# Side-chain substitutions in a nanobody against a mycobacterial YCII-related protein

The starting design was a 119-residue nanobody (VHH), modeled against a helical stretch and nearby loops of a YCII-related domain-containing protein from Mycobacterium.

Target sequence: MSTSAHQSALGVGHEVLYFVFSELAGQEPDAIFARLDDHLKFLSQLSSDGILVMGGPLETAEGANSGNGIYVVRAESLAAAEQIVARDPLHQSGIRIPRVNRWNRKKDWSTLPGPGERPWSS

Starting nanobody: QVQLVESGGGLVQAGGSLRLSCAASGYTFVFYWMGWYRQAPGKERELVAGIRDDGITKYYADSVKGRFTISRDNAKNTVYLQMNSLKPEDTAVYYCAAVKDRGYGAMYWGQGTQVTVSS

All structures and binding outcomes here were computed predictions, not measurements. Residues are numbered sequentially along each chain, without an antibody numbering scheme.

Target D30 and F33 were central to the starting pose. D30 formed a salt bridge with binder R52 and a hydrogen bond with binder W33, while binder Y59 lay against target D30 and A31. Binder W33, L47 and V99 surrounded target F33, and binder Y37 hydrogen-bonded to its backbone. Binder Y104 reached toward target P57 and the loops, and binder M107 and W109 rested on target D37.

Each design was made from, and compared with, the best so far, called the reference.

## R52S

Modeling suggested that, upon R52S in CDR2, the binder lost affinity. Arginine had paired with target D30, whereas serine is short and uncharged. The variant could not be placed reliably, so loss of the salt bridge was only a likely explanation.

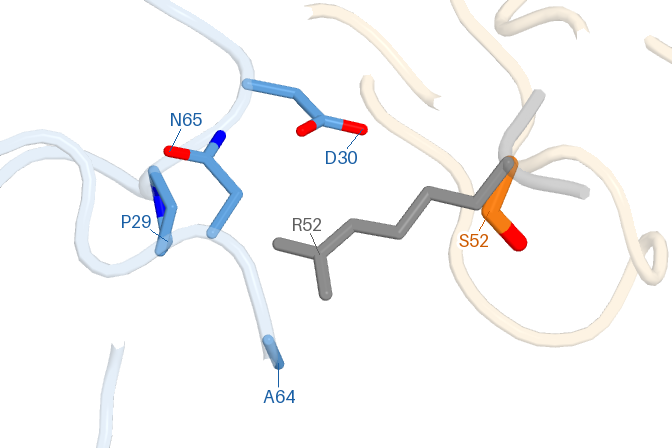
R52S near target P29, D30, A64 and N65, with the old side chain gray, the new one orange and target residues blue. Only one of the repeated predictions is pictured each time, with dashes for its possible hydrogen bonds; the description keeps to bonds found in a majority of the models.

## R52K

R52K was flagged for a predicted loss of affinity. Lysine keeps the positive charge but lacks arginine's flat guanidinium group, which can offer a carboxylate such as target D30 paired hydrogen bonds. No dependable pose emerged to test that explanation.

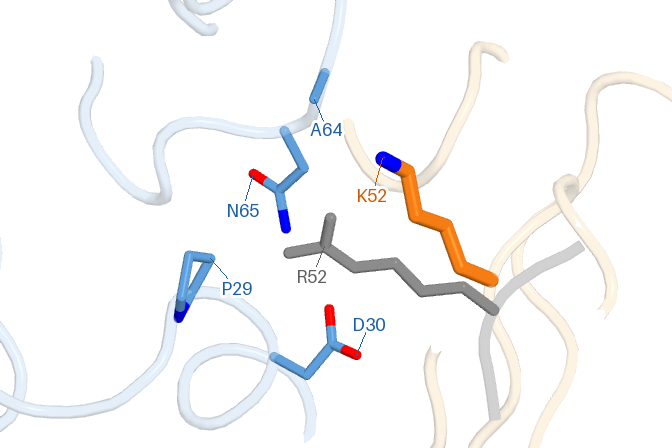
R52K beside target P29, D30, A64 and N65.

## V99T

Carrying V99T in CDR3, the binder was predicted to bind worse than the reference. Valine had nestled against target F33 and L36. Threonine has a similar shape but trades a methyl for a hydroxyl, which probably suited that nonpolar patch poorly, although its pose was uncertain.

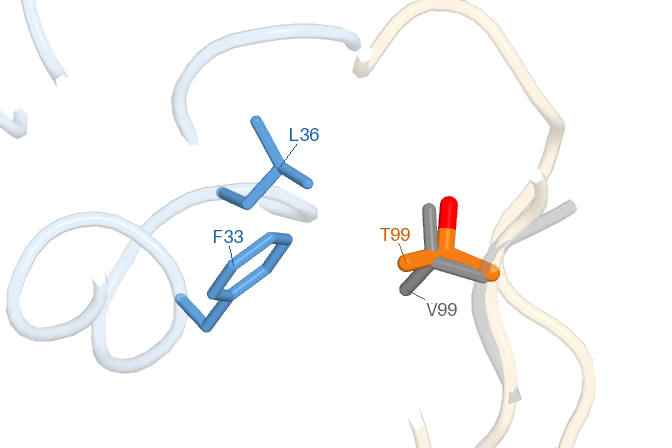
V99T laid onto the earlier design's pose, with target F33 and L36.

## W33Y

With W33Y in CDR1, modeling indicated weaker binding. Tryptophan had both hydrogen-bonded to target D30 and leaned on target F33. Tyrosine's smaller ring and differently placed donor may not have managed both jobs, but the modeled complex was too uncertain to tell. The starting design remained the reference.

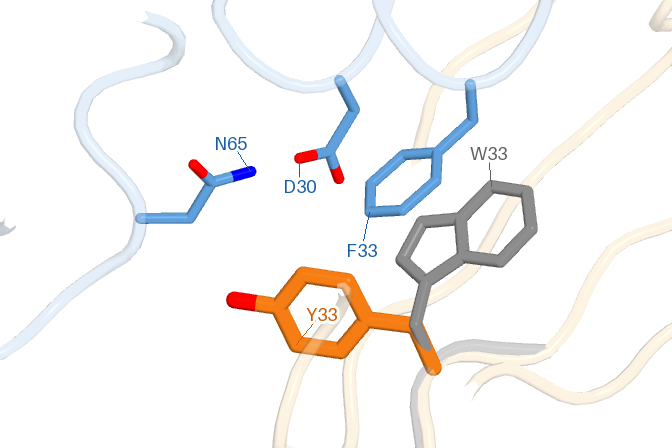
W33Y laid onto the earlier design's pose, with target D30, F33 and N65.

## F29G

F29G in CDR1 was flagged for a large predicted gain in affinity. Neither residue held a steady contact with the target, but CDR3 contacts shifted. Binder R102 gained a hydrogen bond to the backbone of target G63. Binder Y104 settled against target I32 and F33, giving up E59 and its hydrogen bond to the A64 backbone, while binder V99 lost target L36.

Replacing a bulky ring with flexible glycine may have let the loops seat differently, so the benefit appeared indirect. This design became the reference.

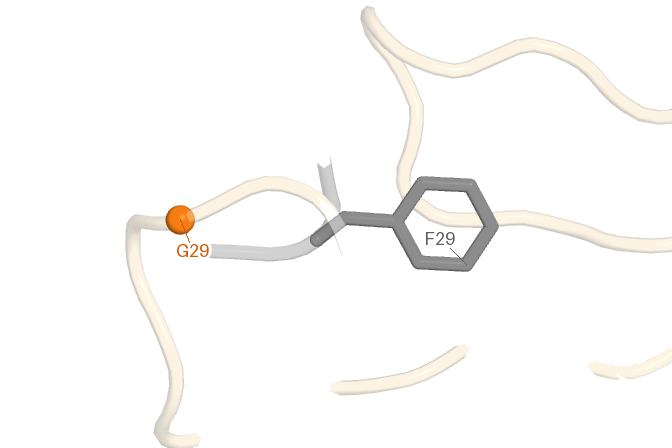
F29G, with the old binder laid onto the new pose.

## R52K in the F29G background

Carrying R52K, the binder was expected to bind far worse than the new reference. Lysine still touched target D30, but the salt bridge was gone. Positive charge alone seemed insufficient without arginine's reach and geometry, and R52 stayed.

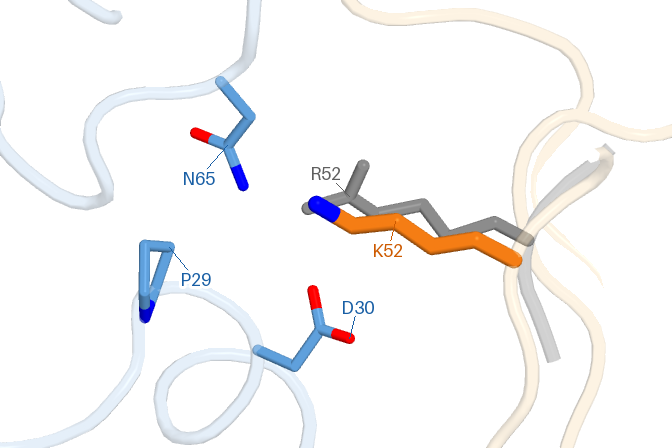
R52K with target P29, D30 and N65.

## G105D

Modeling suggested that G105D in CDR3 raised affinity. Glycine had made no lasting target contact, and aspartate only grazed target L40, so the contacts did not explain the gain. G105D joined F29G in the reference.

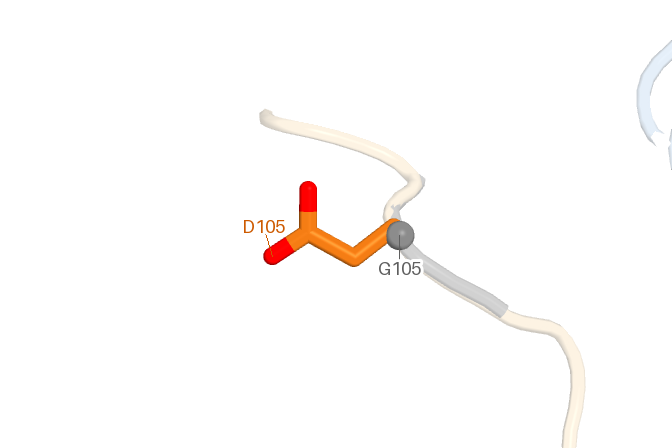
The G105D substitution in close-up.

## G103A and Y104E

The CDR3 pair G103A and Y104E was flagged as leaving predicted affinity about the same. Alanine, like glycine, only brushed target P57. Glutamate kept tyrosine's contacts with target L36 and P57 but lost I32, F33 and a hydrogen bond to N65. Binder Y59 also lost target A31.

Why these losses cost so little was unclear, and the two substitutions were not tried separately. Neither was kept.

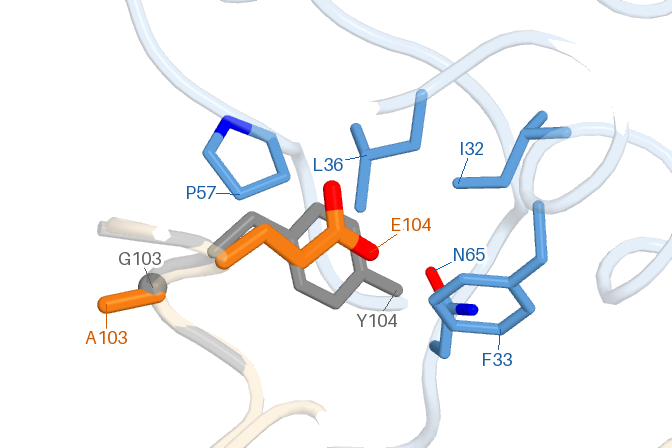
Y104E and G103A with target I32, F33, L36, P57 and N65.

## D105E

Carrying D105E, the binder was predicted to bind like the reference. Both acidic side chains only skimmed target L40, so extra length apparently offered nothing at this edge of the interface. Binder D105 stayed.

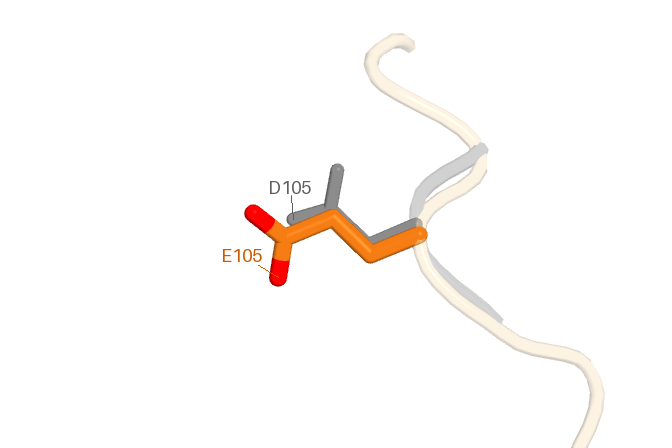
The D105E substitution in close-up.

## R102K

Upon R102K in CDR3, the binder retained its modeled affinity. Lysine preserved both the contact with target E59 and the hydrogen bond to the target G63 backbone. The exchange that had been costly at position 52 was thus tolerated here, though it was not adopted.

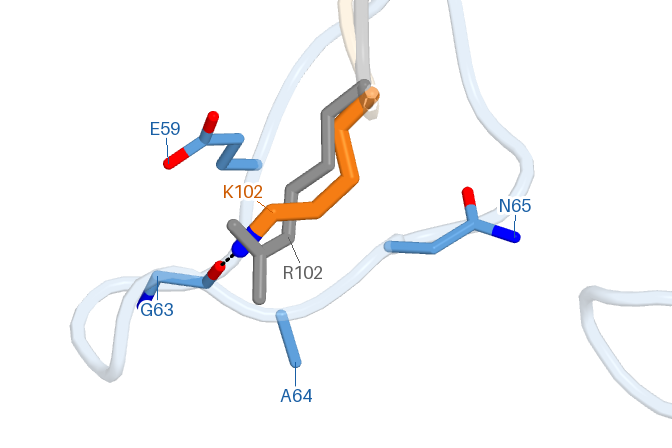
R102K with target E59, G63, A64 and N65.

## R102M and Y104L

Together, R102M and Y104L were flagged for a predicted affinity gain. Methionine lay against target A64 and N65, replacing arginine's contacts with E59 and G63. Leucine kept target F33, L36 and P57, a nonpolar surface suited to its hydrocarbon side chain, while losing I32 and the hydrogen bond to N65.

This design alone could not divide the credit. Both substitutions entered the reference.

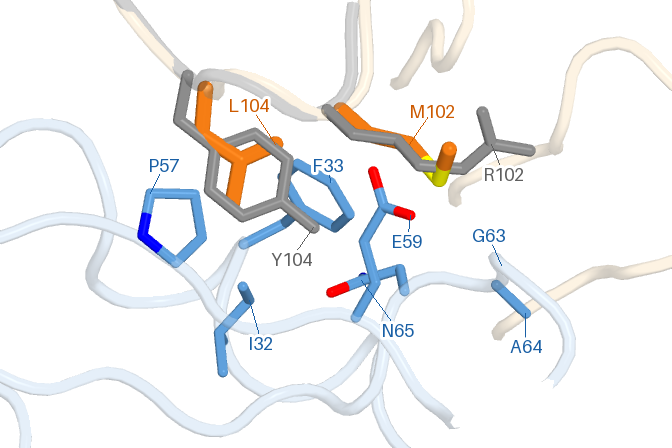
Y104L and R102M with target I32, F33, P57, E59, G63, A64 and N65.

## M102R

With the reversion M102R, the binder was expected to bind much like the reference. Arginine returned to target E59 and G63, restoring the backbone hydrogen bond, and binder Y32 and R52 gained hydrogen bonds to the target N65 backbone.

Since either residue served at position 102, Y104L probably accounted for the preceding gain. The reference kept M102.

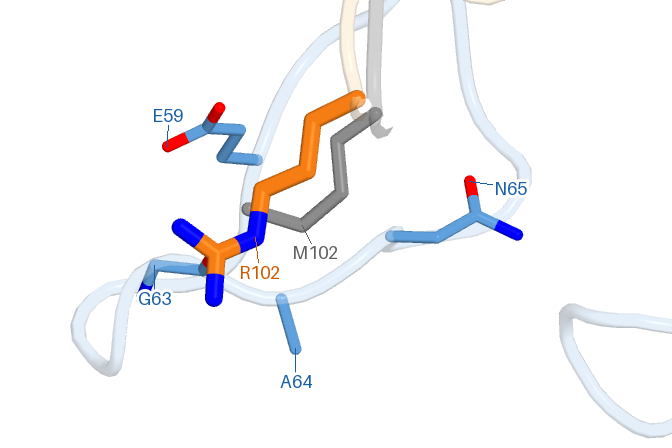
M102R with target E59, G63, A64 and N65.

## L104N

Modeling suggested that L104N sharply reduced affinity. Asparagine, similar in size to leucine but polar, kept target L36 and lost F33 and P57. Elsewhere, binder R45 gained a salt bridge with target D37 but approached the like-charged target K41.

Poorer coverage of the nonpolar patch was a plausible cause. Polarity alone seemed insufficient, since glutamate, which still reached target P57, had been tolerated alongside G103A. Leucine stayed.

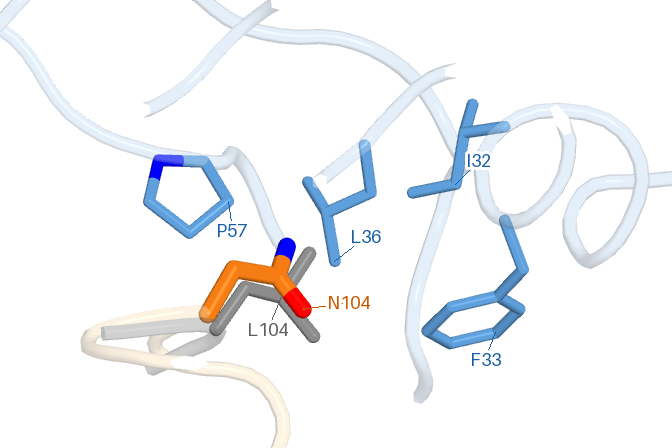
L104N with target I32, F33, L36 and P57.

## M102P and A106E

M102P with A106E, both in CDR3, was flagged as making little difference to predicted affinity. Proline met target E59 instead of A64 and N65, and binder Y32 gained a hydrogen bond to the target N65 backbone. Glutamate, like alanine, scarcely reached target L40. Both positions appeared permissive, and neither substitution was carried forward.

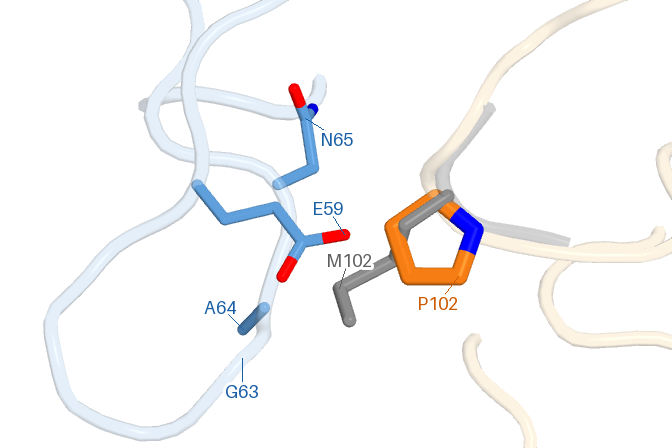
M102P with target E59, G63, A64 and N65.

## Y32E

Carrying Y32E in CDR1, the binder was predicted to bind far worse than the reference. Tyrosine had made only glancing contact with target D30, F33 and N65. Glutamate held no steady contact, although binder R45 gained a salt bridge with target D37.

Such light contacts did not explain so large a loss. Repulsion from target D30, or loss of the ring's support for the binder's loops, may have contributed. Y32 was retained.

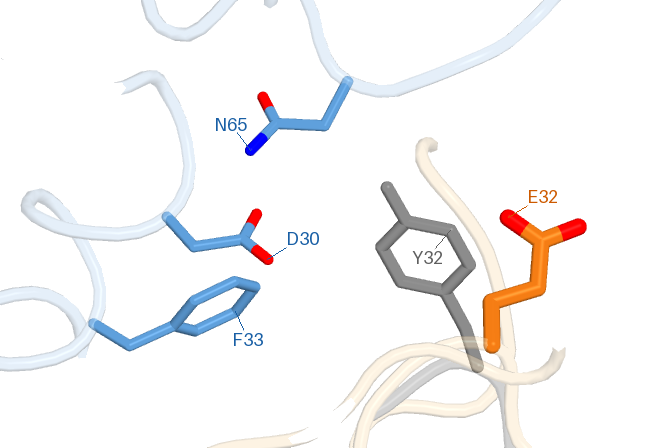
Y32E with target D30, F33 and N65.

## L104I

Upon L104I, modeling pointed to lower affinity. Isoleucine contacted target L36 and L40 but no longer F33 or P57, and a new hydrogen bond from binder W109 to target D37 did not compensate. Isoleucine branches closer to the backbone than leucine, so shape probably mattered even between equally sized nonpolar residues. The reference was unchanged.

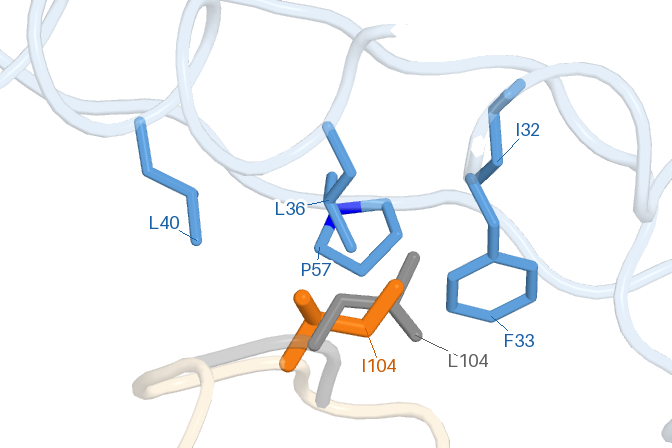
L104I with target I32, F33, L36, L40 and P57.

## The design with F29G, R102M, Y104L and G105D

The best design overall carried these four substitutions and was predicted to bind far better than the start, with a confidently modeled interface.

Final nanobody: QVQLVESGGGLVQAGGSLRLSCAASGYTGVFYWMGWYRQAPGKERELVAGIRDDGITKYYADSVKGRFTISRDNAKNTVYLQMNSLKPEDTAVYYCAAVKDMGLDAMYWGQGTQVTVSS

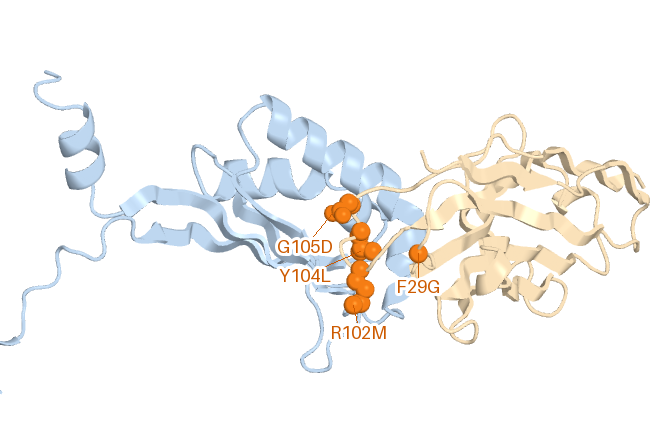
The final complex, with the target pale blue, the binder pale orange and side chains that differ from the start as orange spheres.

## What this target wants from a binder

The predictions favored arginine at binder position 52, paired with target D30, and a close nonpolar fit around target F33 from binder W33, V99 and L104. Leucine at 104 also covered target L36 and P57, and both substitutions that lost P57 lowered predicted affinity. Binder Y37, L47, M107 and W109 completed the interface, along with a salt bridge from binder R45 to target D38, though none of these was varied.

Outside the main contacts, the models favored glycine at binder position 29, tyrosine at 32 and either acidic residue at 105. Position 102 accepted arginine, lysine, methionine and, alongside A106E, proline.

The predictions argued against serine or lysine at binder position 52, tyrosine at 33, threonine at 99, glutamate at 32, and asparagine or isoleucine at 104.